Interviewer: The target is the biotin carboxyl carrier protein of acetyl-CoA carboxylase from Haematobacter.

Target sequence: MDIDHIKSLIQAAHDAGLSELTVREAGLTIHIQRGTASSGASVEAAPVETRTPPAPSNGTSGHIVEAPMPGAFFRAGTPGDPPFVEIGATVEAGQTLAVIEAMKMLTPVKAAARGIVTTIHAGNGDTVEIGQPLFTIEDIG

Starting minibinder: GNPSEVDEMTAPLDKDGNTLTLKREVKDGKIKLTAIVTSKKGRVVDVEATMPKDHDKVPEIFMMITDIAVKLFKAN

Designer: All structures and binding effects here are computed estimates, which only experiments could confirm.

Interviewer: Is M9->F tolerated without loss of affinity?

Designer: No, predicted affinity falls. In the binder's first strand, phenylalanine rests on the target's P70 and M103 just as methionine does, so the contacts don't explain the loss. The starting design stays the parent.

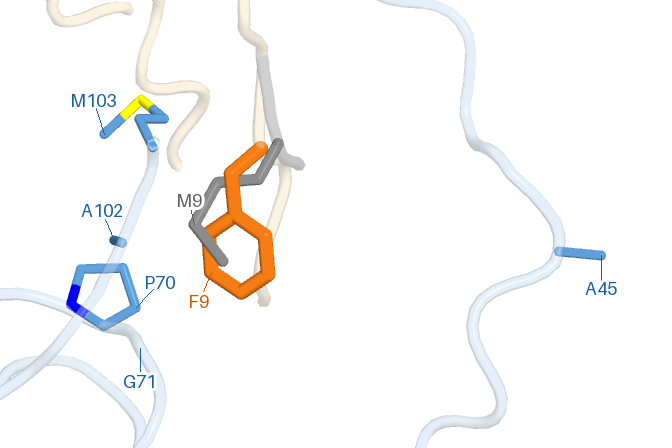
M9->F near target P70 and M103, with the old side chain gray, the new one orange and target residues blue. The close-ups each come from a single predicted structure, whose polar contacts are dashed; some don't hold up in repeat predictions, and the text doesn't count them.

Interviewer: Do L22->T and L72->D together raise, lower or preserve binding?

Designer: They lower predicted binding. In the second strand, threonine keeps the target's M103 but loses P70. In the helix, aspartate gives up packing on target I32 for a hydrogen bond to H14 and a salt bridge with R34. The polar gains may not repay the lost hydrophobic contact, though neither substitution can be blamed individually.

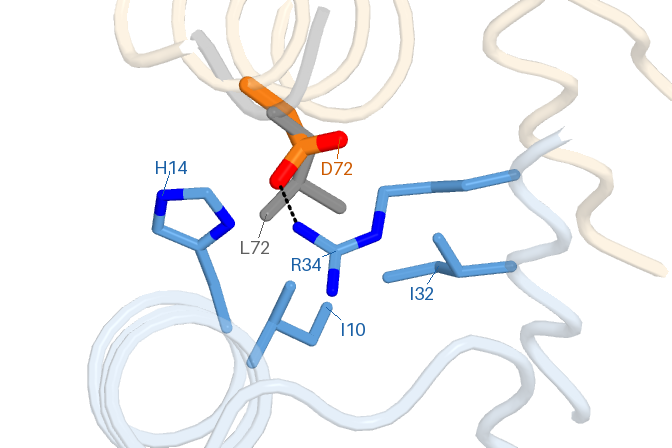
L72->D with target H14, I32 and R34.

Interviewer: Does V44->K disrupt association with the target?

Designer: No, modelled association is about the same. This fourth-strand position loses its packing on target T36 and A37 but keeps its backbone hydrogen bond to G35, which probably matters more. The parent is unchanged.

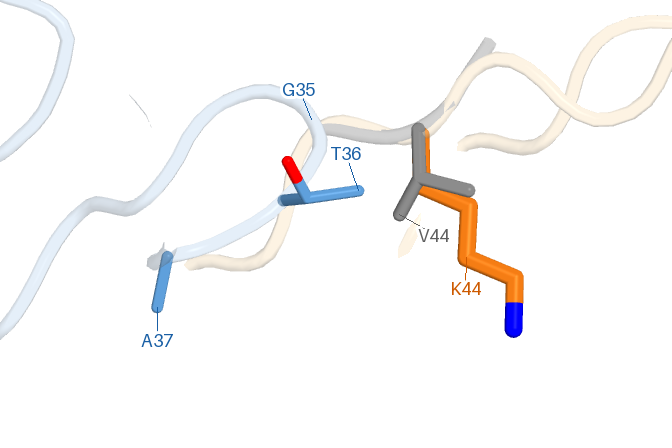
V44->K with target G35, T36 and A37.

Interviewer: Do E8->Y and V47->Y weaken or strengthen binding?

Designer: They weaken it in the prediction. Position 8, in the first strand, only grazes target M103 either way. Y47, in the fourth, still meets target I32, but binder L72 loses that residue and binder V45 loses R34. The ring may crowd its neighbours, although this mutant doesn't isolate it.

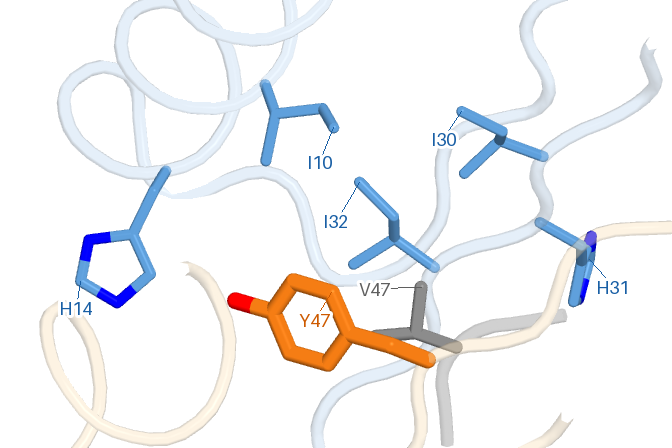
V47->Y with target I30, H31 and I32.

Interviewer: Does F62->L favour or disfavour binding?

Designer: It favours predicted binding, and this mutant becomes the parent. From the helix, leucine touches the target's M69, M103 and M105, as phenylalanine does. A smaller aliphatic side chain may settle more easily among these flexible methionines. Elsewhere, binder M9 shifts from target M103 to A102.

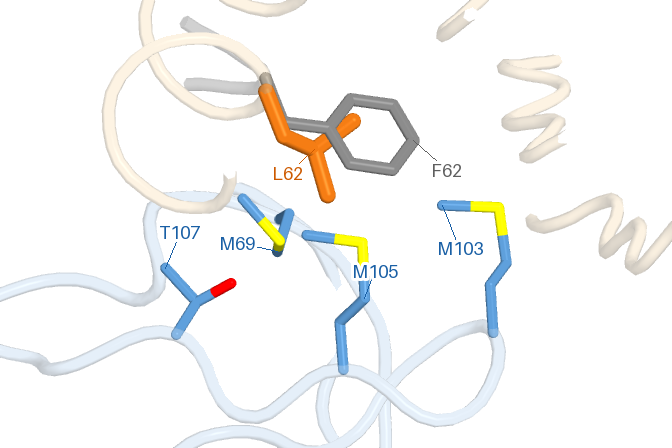
F62->L among target M69, M103 and M105.

Interviewer: Does D46->L make this a weaker binder?

Designer: It is predicted to be roughly equivalent, so the parent keeps D46. Side-chain contact with target Q33 disappears, while the backbone hydrogen bond to it survives. Again the fourth strand seems to rely on its main chain.

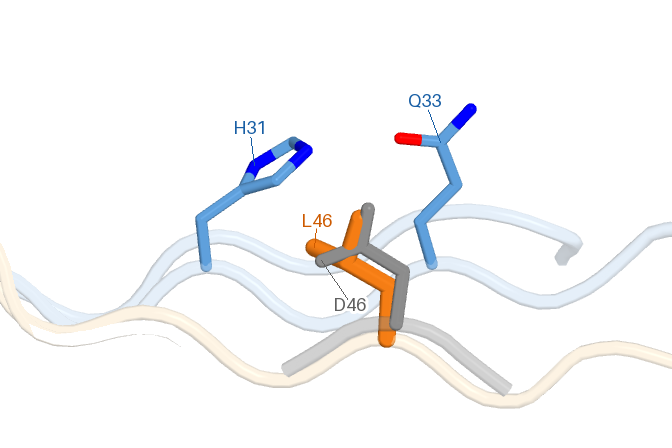
D46->L beside target H31 and Q33.

Interviewer: Is L22->D tolerated?

Designer: No, computed affinity drops sharply. Like threonine, aspartate keeps target M103 and loses P70, and binder M63 also loses target M69. Placing a charge against this hydrophobic patch probably means shedding water with little in return.

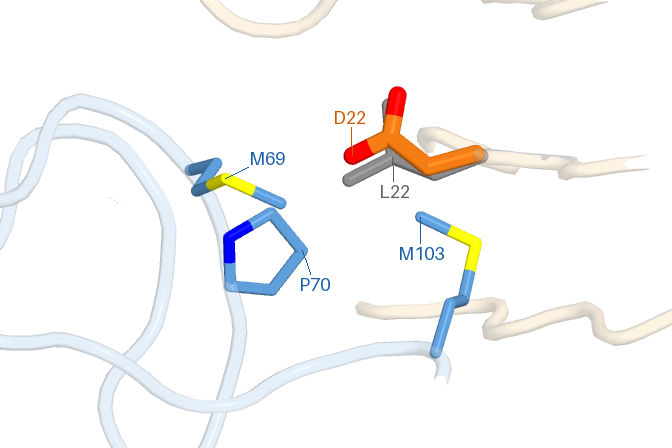
L22->D with target M69, P70 and M103.

Interviewer: What does M63->L do to binding?

Designer: It raises predicted binding, giving a new parent. This helix position keeps the target's P68, M69 and T107, and binder L22 now reaches M69 too. Leucine has fewer conformations to give up than methionine, which may help.

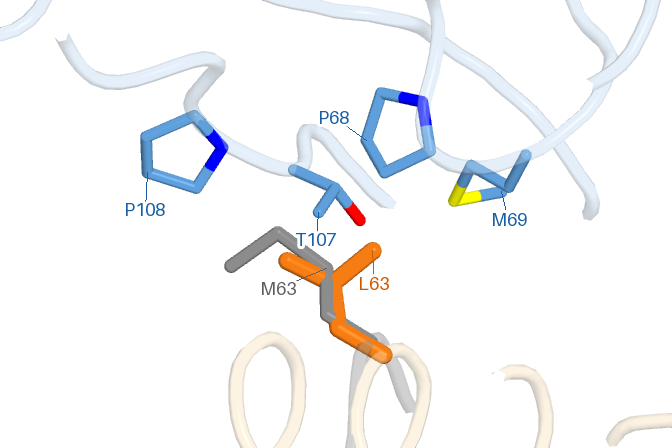
M63->L with target P68, M69 and T107.

Interviewer: Does D67->Y disrupt association?

Designer: No, it is essentially unaffected in the model. The helix trades a salt bridge with target K7 for packing against that lysine, and binder I68 picks up target I32. The exchange appears even, and D67 stays.

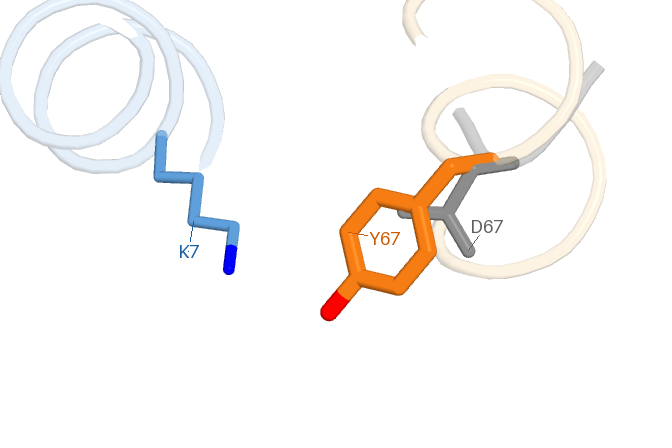
D67->Y beside target K7.

Interviewer: Do D7->V and E60->Q strengthen binding or weaken it?

Designer: They are expected to weaken it. In the first strand, valine lies on target M103 and K104 as aspartate does. In the helix, position 60 loses only a glancing contact with target I3. Binder E5 even gains a salt bridge with K104, so the contacts offer no clear cause.

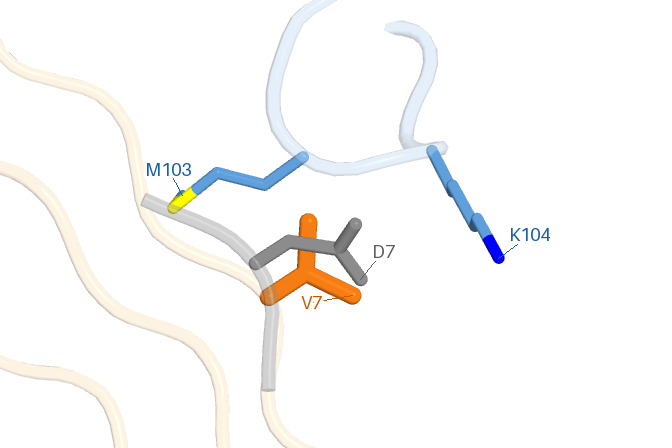
D7->V with target M103 and K104.

Interviewer: Are R43->K and P59->E favourable or unfavourable?

Designer: Neither, by prediction, and they aren't carried forward. Position 43, in the fourth strand, only brushes the target near G35 with either residue. In the helix, glutamate preserves proline's packing on target M105 and T107.

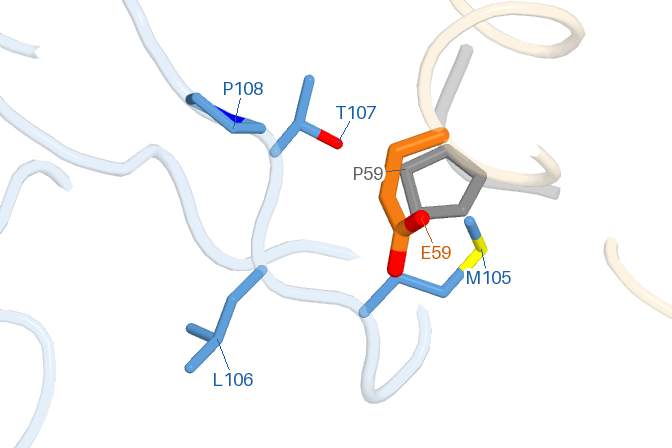
P59->E with target M105, T107 and P108.

Interviewer: Would D7->W with T66->I give a weaker binder?

Designer: A stronger one, the prediction says, and both enter the parent. Tryptophan offers a broad surface to target M103 and K104. In the helix, isoleucine adds a light touch on M69 to those on P68 and I130. Binder L13 gains target I130, and binder R24 gains a hydrogen bond to the K104 backbone. These gains apparently outweigh losses along the helix, including D67's salt bridge, but the credit can't be divided.

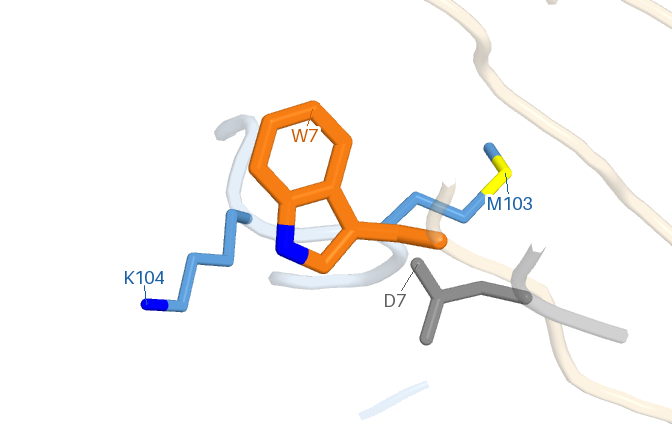
D7->W against target M103 and K104.

Interviewer: Does affinity survive L22->Y?

Designer: No, the predicted loss is large. Tyrosine keeps leucine's contacts with target M69, P70 and M103, adds A102 and hydrogen-bonds to the P70 backbone. Yet binder R24 loses its bond to K104. The ring may be too bulky here, despite its extra contacts.

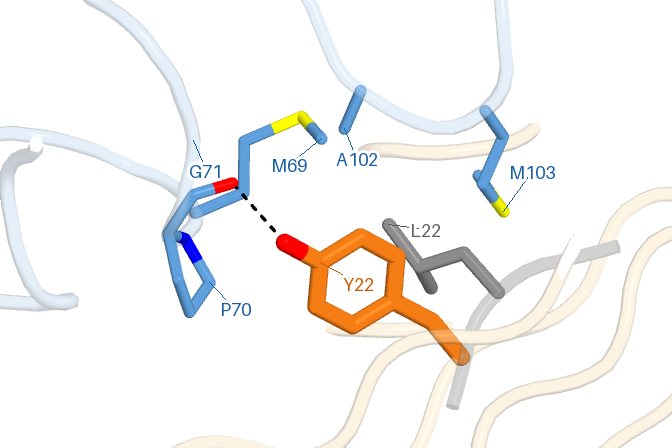
L22->Y with target M69, P70, A102 and M103.

Interviewer: Where do L22->F and R24->D leave binding?

Designer: Far lower in the prediction, with no reliable binding geometry to inspect. In the parent, these second-strand residues cover target M69, P70, M103 and M105, and R24 bonds to the backbone of M103 and K104. Aspartate cannot donate those bonds, and phenylalanine may share tyrosine's problem of size. Either could be responsible.

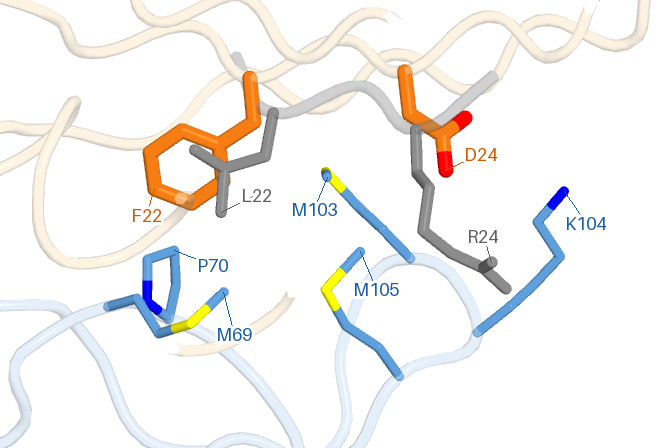
L22->F and R24->D near target M69, P70 and M103 to M105.

Interviewer: Do L13->E and K15->Q disrupt association?

Designer: Yes, modelled association suffers. Both loop positions lose steady contact: L13 sits on target I130 in the parent, while K15 only skims R51. Neighbouring binder P12 also loses target E129. The missing hydrophobic contact is the likelier cause, though it isn't tested alone.

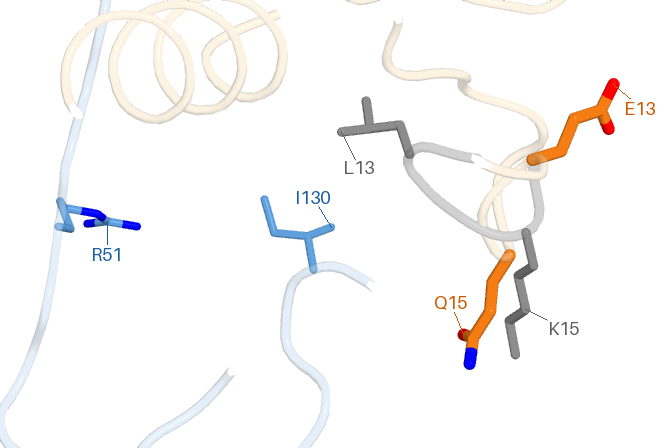
L13->E and K15->Q with target I130 and R51.

Interviewer: Is binding weaker or stronger with V47->R and L62->F?

Designer: Much weaker, as computed, and the binder shifts on the target. Arginine keeps target I32 and bonds to the Q33 backbone, but binder V44 and D46 lose their backbone hydrogen bonds to G35 and Q33. Phenylalanine keeps target M103 and M105 but misses M69. It already trails leucine in the earlier comparison, so arginine may be only part of the problem.

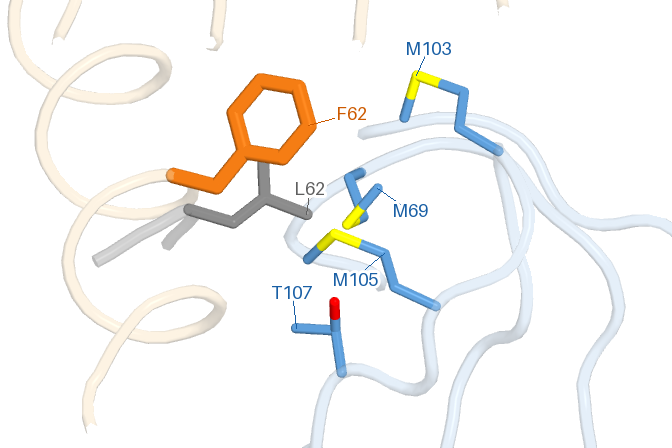
L62->F with target M69, M103 and M105.

Interviewer: Do L63->M and I66->T favour or disfavour binding?

Designer: They disfavour it in the model. Both helix positions return to their starting residues and lose target M69. Binder L13 loses I130 and binder R24 loses its bond to K104, although W7 remains. That suggests tryptophan alone doesn't secure those contacts.

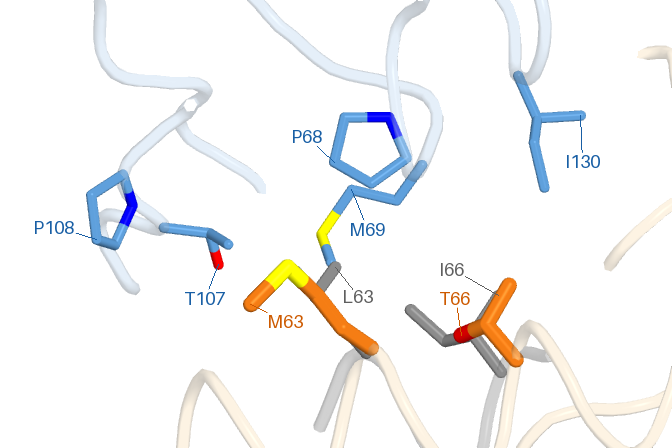
L63->M and I66->T with target P68, M69, T107 and I130.

Interviewer: Which design is best overall?

Designer: The parent carrying D7->W, F62->L, M63->L and T66->I. Its modelled interface is confident, and its predicted binding is far better than the starting design's.

Final sequence: GNPSEVWEMTAPLDKDGNTLTLKREVKDGKIKLTAIVTSKKGRVVDVEATMPKDHDKVPEILLMIIDIAVKLFKAN

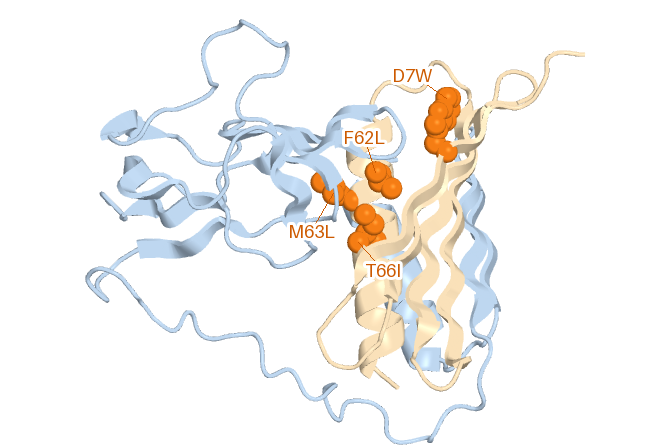
The whole final complex, with the target pale blue, the binder pale orange and side chains that differ from the start as orange spheres.

Interviewer: What does this target want from a binder?

Designer: The predictions favour a close hydrophobic fit around the target's M69, P70, M103 and M105. That means leucine at binder positions 22, 62 and 63, methionine over phenylalanine at 9, and W7 together with I66. They also support keeping binder L13 on target I130, and R24 as a hydrogen-bond donor to the backbone of target M103 and K104.

The binder's fourth strand pairs with the target's backbone from T29 to G35 through positions 44, 46, 48 and 50. The side chains at 44 and 46 look forgiving, whereas valine seems safest at 47, facing target I32. Binder M64, I68 and L72 add nonpolar packing along the target's helix.

Above all, the predictions argue against a charge or an aromatic ring at 22, with caution about bulk at 47 and 62. An added hydrogen bond or salt bridge is no assurance of improvement when it comes at the expense of existing contacts.